The target is a kinase domain-containing protein from Helotiales.

Target sequence: MSYNVYLIDRFGLPRNHHIIFVETHENGNGTGFVYQVTGSTQTGMEHEHKSTQRPEDSASFAGLKKFLGTVSHENYSSVASVVDGIPPPKKQFDGPRRIAPKEPVRRCQEWTQEAIEALMERGVLDTSAEEIISA

Starting nanobody, numbered sequentially along the chain: AVQLQASGGGFVQPGGSLRLSCAASGFRFSAGNMGWFRQAPGKEREFVSSISWLLDITNYADSVKGRFTISRDNSKNTVYLQMNSLRAEDTATYYCAKSRFIGGKREWIYWGQGTQVTVSS

A model of the two together, with the target as the first chain:
């Protein structure tokens, strides 16, 4: 028994915001749990995970719901601990000024990819079902 | 074992173009960002460009932005660097690399042999 896992985007500036969505159906068909970072590069970002409605029903849904793979019921409890092990983006701007101008800017999209990589590396996220979608 | 084979270097006049290729083999997942670095004689190796494995999110060094374009063909496990408007300061050995995210940090772990780009009038 496993849950489908998706990458979801939501409107944001300068780039759309990305979240990891685990479709658990816990609050109805198509509902589940999200794992993300919230905040800004002005103040620093923090980990957040919470239950949510269907992503496509949110007013901020930007149109991306990309299947990533599955997580087993046995591994589901590990999702939070794995993604929380990935440091959230720090404060990187003081007004218009870069704090460390020689370093690349690291925002929620970068964190989200790192978190997905960690889930795959730990075997928590199983991507073998990806082939079913891309026939 | 992960292997990266860079090719496509050569001699070119200023203002010219070259396209580098990096064929990857020996890994089970496509996960991990791919990137290009370069090193001129007597200088430190520097970042040129990267592309994410998931959504083709690209990054460029300021010195090449607008002139270089990174792209990927997942069906061929190959990453490309299109270099336009080449300048003498672009002369270097170009290396492709693959990263992993380990211990909360992205590290560029796998490196190709490199391909020489020489821009000379």

All structures and binding effects described here are computed, and however plausible, none has been measured.

Step 1. The binder's Phe101, in CDR3, rests against the target's Ile86 and Glu114. What happens when the mutation F101L replaces its ring with a branched side chain?

Prediction: Binding is essentially unchanged in silico, so the starting design remains the running best. The pose shifts, and Leu101 lies against target Glu114 and Glu117, suggesting that the ring is dispensable.

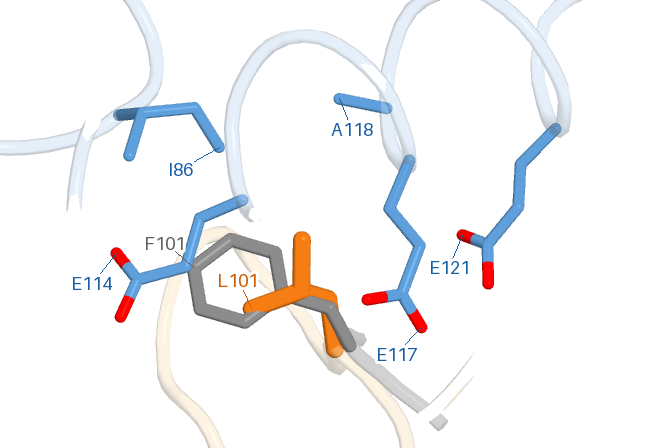
F101L is shown with the old side chain in gray, the new one in orange, and target residues including Ile86, Glu114 and Glu117 in blue. These views use one predicted model apiece and draw its polar contacts as dashes; the description keeps to bonds found in a majority of the models.

Step 2. Binder Ile57, in CDR2, only grazes target Arg15, Gln109, Glu110 and Gln113. How does a negative charge fare here, with I57D?

Prediction: There is no clear predicted change, and the mutation is set aside. Asp57 brushes only target Gln109, while binder Trp53 gains packing against target Gln113. Position 57 probably contributes little in this pose.

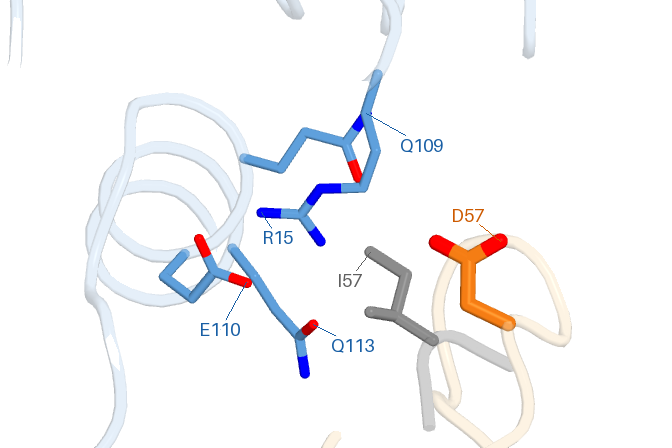
I57D appears beside target Arg15, Gln109, Glu110 and Gln113.

Step 3. In the binder's CDR3, Arg100 forms a salt bridge with target Glu121. What does R100H do?

Prediction: Modelled binding holds level, and arginine stays. His100 merely skims target Glu117. The pose moves, with binder Leu55 gaining target Gln113, binder Trp53 losing its packing against target Ile116 and Met120, and binder Leu54 leaving target Leu7. The salt bridge appears nonessential.

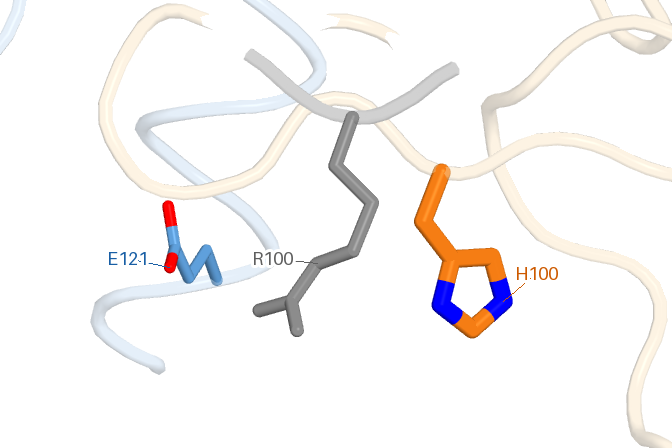
R100H is drawn with target Glu121.

Step 4. Binder Phe101 touches target Ile86 and the acidic Glu114. What if F101R puts a positive charge there?

Prediction: Predicted binding is weaker, so phenylalanine stays. No reliable pose emerges, but a reasonable inference is that this site values nonpolar packing above an opposite charge.

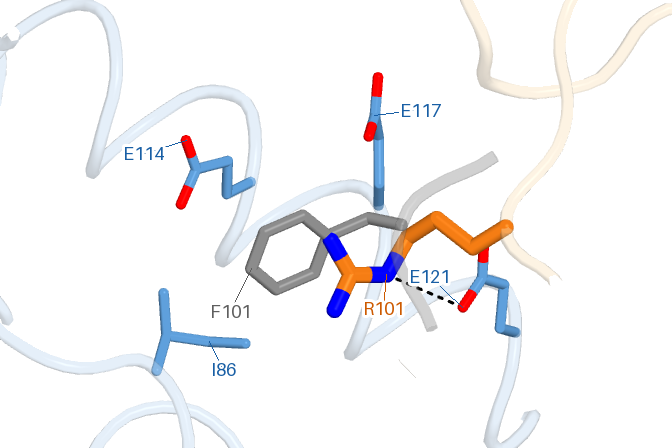
F101R is shown among target Ile86, Glu114, Glu117 and Glu121.

Step 5. Binder Trp53, in CDR2, lies against target Ile116, Glu117 and Met120 and hydrogen-bonds to that glutamate. Nearby, binder Leu55 contacts target Leu7, His18 and Leu64, while CDR3's Arg106 forms a salt bridge with target Glu117. What comes of W53S, L55E and R106M together?

Prediction: The trio underperforms in silico and is dropped. Its placement is uncertain. Removing two hydrophobic side chains and a charge pair could explain the loss, but no single mutation can be blamed.

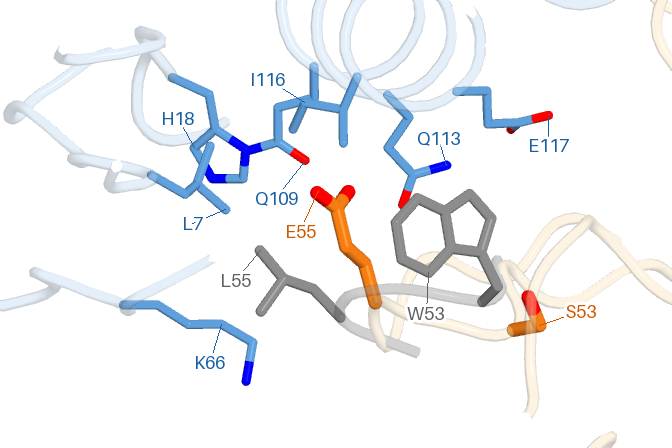
L55E and W53S are laid onto the earlier design's pose, near target Leu7, His18, Ile116 and Glu117.

Step 6. Suppose only binder Leu55 changes, where it meets target Leu7, His18 and Leu64. How does L55Q compare with the running best?

Prediction: It is predicted to weaken binding, and leucine is retained. There is no dependable pose to inspect, though a polar amide probably suits the two target leucines poorly.

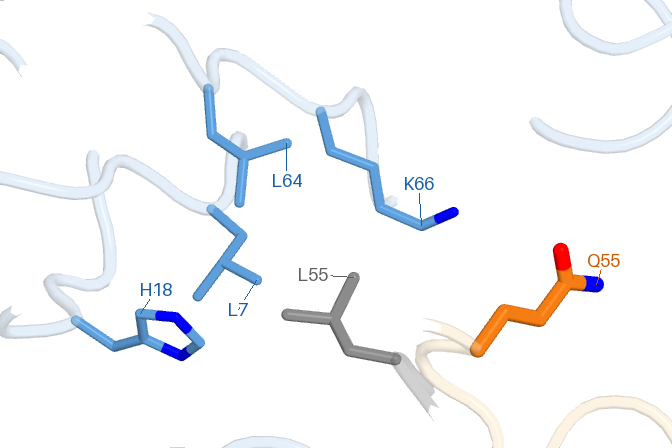
L55Q appears with target Leu7, His18, Leu64 and Lys66.

Step 7. Return to binder Phe101, against target Ile86 and Glu114. What does the small, neutral amide of F101N bring?

Prediction: The result is a predicted loss, with no settled pose, and the mutation is discarded. With leucine tolerated and both arginine and asparagine disfavored, hydrophobicity seems to be what counts.

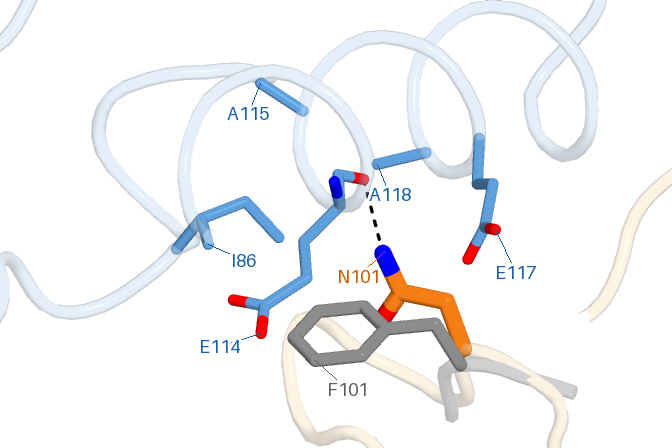
F101N is drawn near target Ile86, Glu114, Glu117 and Ala118.

Step 8. Binder Arg106 pairs with target Glu117. What follows when R106N shortens it and removes its charge?

Prediction: Computed binding weakens, so arginine stays. The new contacts cannot be assigned, but asparagine cannot form a salt bridge, which is the likely cost.

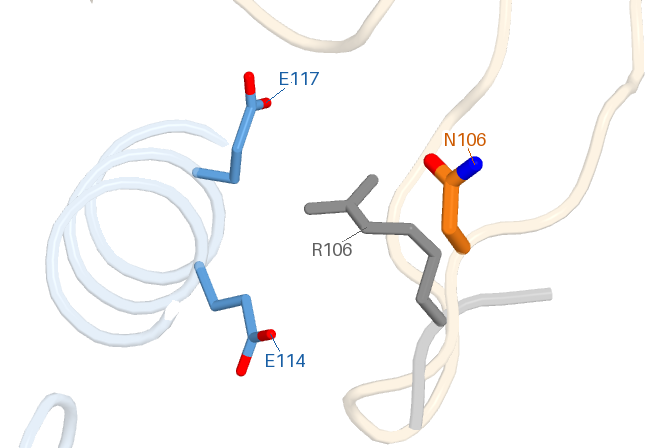
R106N is shown with target Glu114 and Glu117.

Step 9. Binder Leu54, in CDR2, sits against target Leu7 and Lys66. How does an aromatic ring fare there, with L54Y?

Prediction: This variant underperforms the running best in silico and is left behind. Tyrosine may be too bulky for the space, although without a trustworthy pose that remains a guess.

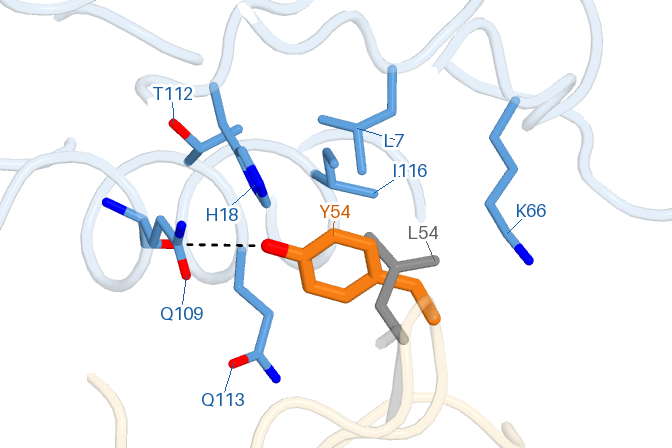
L54Y appears among target Leu7, His18, Lys66, Gln113 and Ile116.

Step 10. In CDR1, binder Phe29 makes only glancing contact with target Thr127. Does F29S matter?

Prediction: Expected binding is about the same, and phenylalanine remains. Ser29 brushes target Met120, and binder Leu54 loses its packing against target Leu7. The ring apparently adds little to the interface.

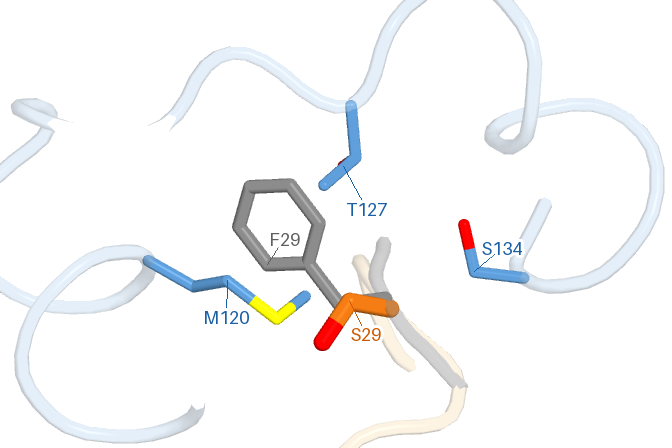
F29S is drawn with target Met120, Thr127 and Ser134.

Step 11. Binder Phe29 grazes target Thr127, binder Trp53 engages target Ile116, Glu117 and Met120, and binder Phe101 meets target Ile86 and Glu114. What is the joint effect of F29M, W53N and F101K?

Prediction: Together they give a predicted loss and no credible pose, and none is kept. Lysine at 101 would fit the pattern seen with arginine, but this step cannot separate the three.

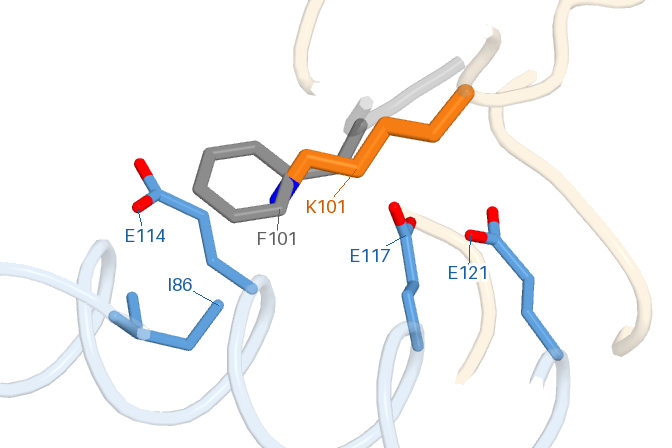
F101K is shown near target Ile86, Glu114, Glu117 and Glu121.

Step 12. Binder Ser52, in CDR2, hydrogen-bonds to target Gln113. What happens with the much larger side chain of S52Y?

Prediction: Predicted binding is stronger, making this the running best. Tyr52 packs against target Glu110 and Gln113, and the pose shifts. Binder Asn33 gains a hydrogen bond to target Glu117, framework Phe47 meets target Pro104, and binder Leu55 reaches target Lys66. Meanwhile, binder Ala31 and Trp53 lose packing against target Met120 and Ile116, respectively. The gain may reflect both the ring's broad contact with the helix and the repositioning.

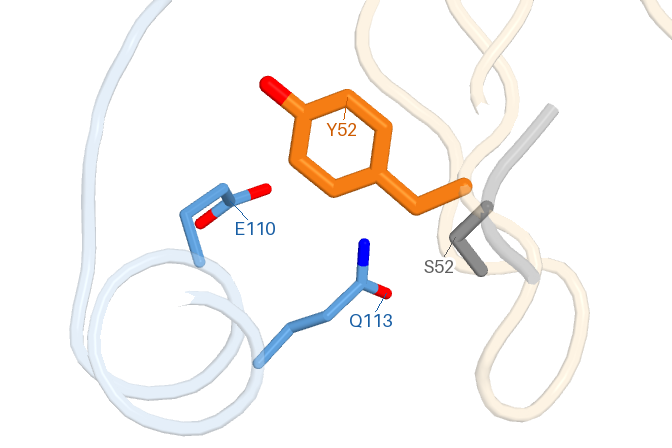
S52Y appears beside target Glu110 and Gln113.

Step 13. With Tyr52 in the binder, its Phe101 contacts target Ile86, Glu114, Glu117 and Ala118. What does F101L do in this setting?

Prediction: It now outperforms the running best in silico and is carried forward. Leu101 rests against target Glu114 and Glu117, while binder Trp53 loses its hydrogen bond to the latter. These contacts do not explain the gain, but comparison with step 1 suggests that a mutation's value depends on its surroundings.

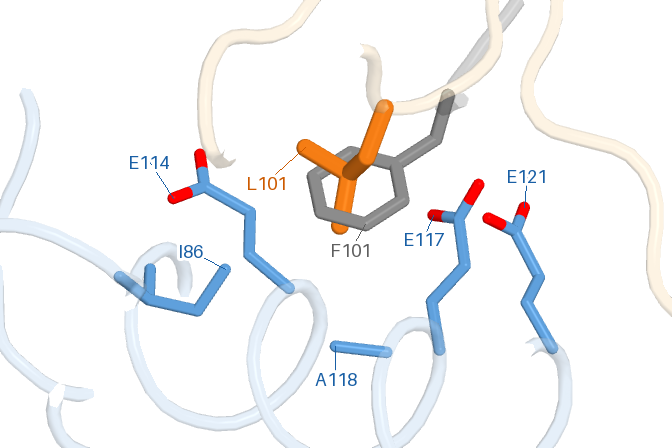
F101L is drawn among target Ile86, Glu114, Glu117 and Ala118.

Step 14. Binder Leu101 lies against target Glu114 and Glu117. How does L101N, similar in size but polar, compare?

Prediction: Predicted binding is far weaker, and leucine stays. The variant cannot be placed reliably. As in step 7, lost nonpolar packing is the likely cause, since even glutamates offer methylene groups for a leucine to lean on.

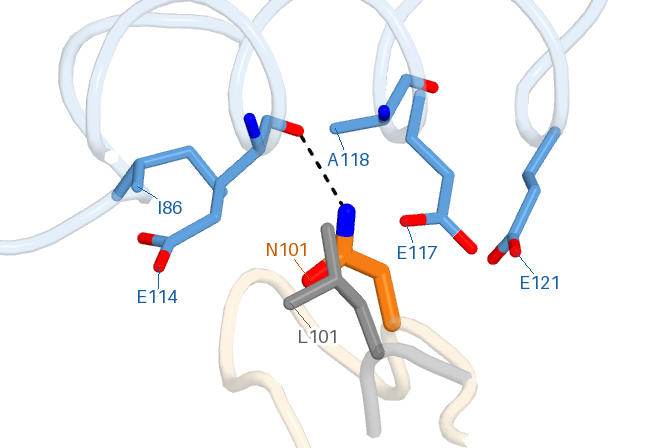
L101N is shown with target Ile86, Glu114, Glu117 and Ala118.

Step 15. Binder Arg100 now only skims target Glu117 and Glu121. What about R100K, which preserves the charge?

Prediction: The two designs are roughly tied in silico, so arginine remains. Lys100 makes no lasting target contact, consistent with the minor role suggested by step 3.

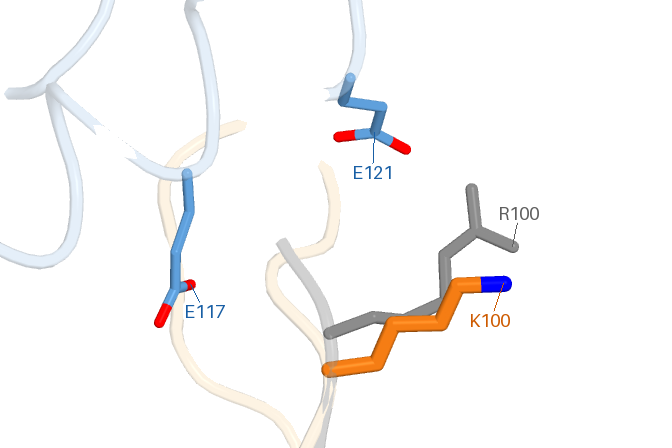
R100K appears with target Glu117 and Glu121.

Step 16. Binder Ala31, in CDR1, has no persistent contact with the target in the running best. What does lengthening it with A31L do?

Prediction: The mutation is predicted to strengthen binding and joins the running best. Leu31 reaches target Ala129, probably adding hydrophobic contact where alanine was too short.

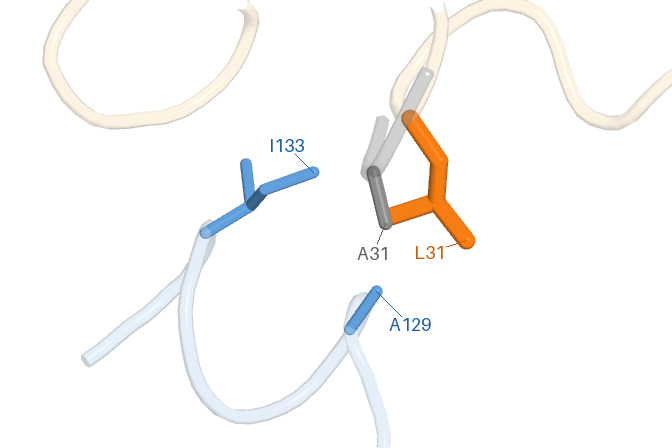
A31L is drawn near target Ala129 and Ile133.

Step 17. CDR1's Ser30 lightly touches target Ile133, binder Trp53 now lies against target Met120, Ile132 and Ile133, and CDR3's Lys105 has no stable target contact. How do S30F, W53L and K105R fare together?

Prediction: They bring a predicted gain, and all three are kept. Phe30 covers target Ala129, Glu130 and Ile133, Leu53 just grazes target Gln113 and Ile133, and Arg105 finds no regular partner on the target. Binder Leu31 adds packing against target Met120, and the backbone of binder Gly32 hydrogen-bonds to target Gln113 and Glu117. Binder Asn33 loses its hydrogen bonds to that pair, and binder Asp62 its salt bridge with target Arg98. Perhaps less bulk at 53 lets CDR1 settle closer, but no mutation can be credited alone.

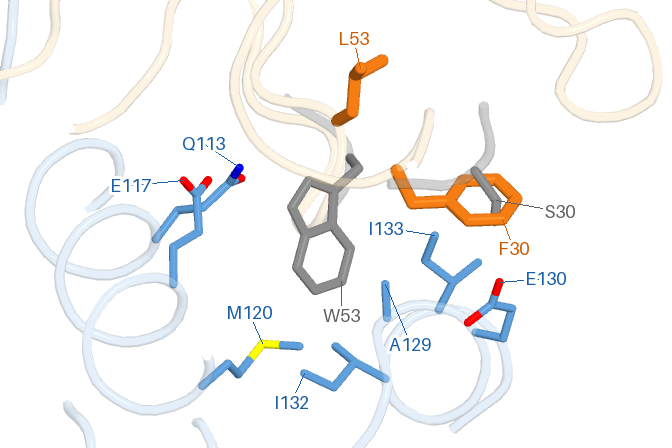
W53L and S30F are shown among target Gln113, Met120, Ala129, Glu130, Ile132 and Ile133.

Step 18. Binder Leu53 has only faint contact with target Gln113 and Ile133. What is the effect of L53Q?

Prediction: Modelled binding is weaker, so leucine is retained. Gln53 brushes only target Gln113. Although binder Leu101 gains packing against target Glu117, binder Phe30 loses target Glu130, and binder Gly32 loses both backbone hydrogen bonds. Position 53 may therefore matter through how it seats CDR1.

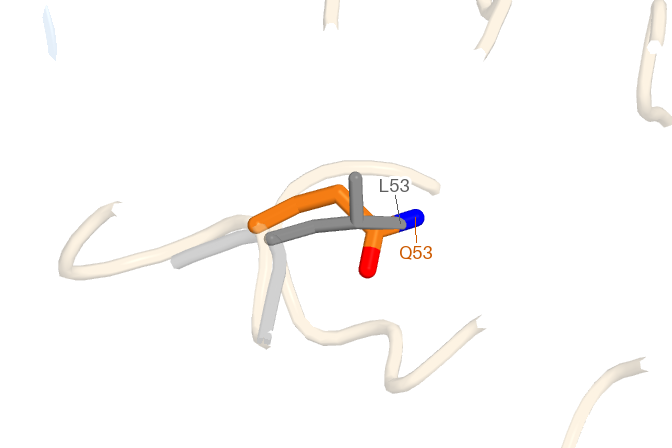
L53Q is shown with no target residue close enough to draw.

The best design overall comes from step 17 and carries S30F, A31L, S52Y, W53L, F101L and K105R. Its predicted binding is far stronger than the starting design's, and its interface is modelled with confidence.

Final sequence: AVQLQASGGGFVQPGGSLRLSCAASGFRFFLGNMGWFRQAPGKEREFVSSIYLLLDITNYADSVKGRFTISRDNSKNTVYLQMNSLRAEDTATYYCAKSRLIGGRREWIYWGQGTQVTVSS

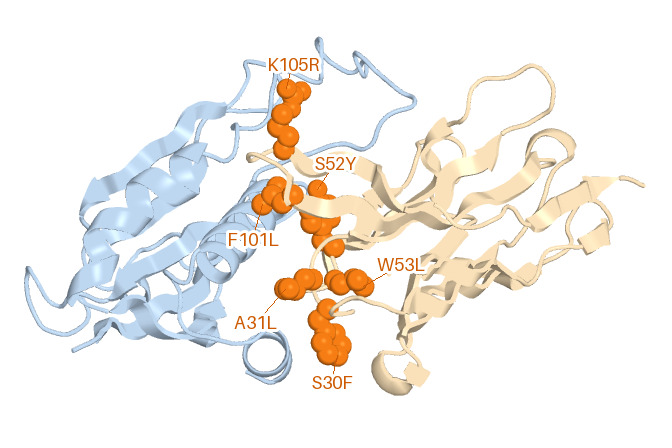
The whole final complex shows the target in pale blue, the binder in pale orange, and side chains that differ from the start as orange spheres.

What, then, does this target want from a binder? The predictions favor nonpolar and aromatic packing along its glutamate-rich helical surface, supported by well-placed polar bonds. In CDR1, that means phenylalanine at 30 and leucine at 31, together covering target Met120, Ala129 and Ile133, with the binder's Gly32 backbone bonding to target Gln113 and Glu117.

In CDR2, they favor tyrosine at 52, against target Glu110, Gln113 and Glu114, and leucines at 53, 54 and 55. Binder Leu54 meets target Ala129 and Ile132, binder Leu55 meets target Leu7, and both make backbone hydrogen bonds to target Gln113. In CDR3, the preference is for leucine at 101, against target Ile86 and Glu114, and arginine at 106, pairing with target Glu114 and Glu117. Framework Phe47 extends the modelled interface to the target loop from Lys102 to Pro104, while binder Ile57 and Asn59 engage target Glu110.

The predictions argue against polar or charged replacements at binder position 101, glutamine at 53 or 55, tyrosine at 54, and giving up the charge at 106. Binder positions 29, 57 and 100 tolerate the single mutations tried, though any preference seen in one pose deserves another look when the pose shifts.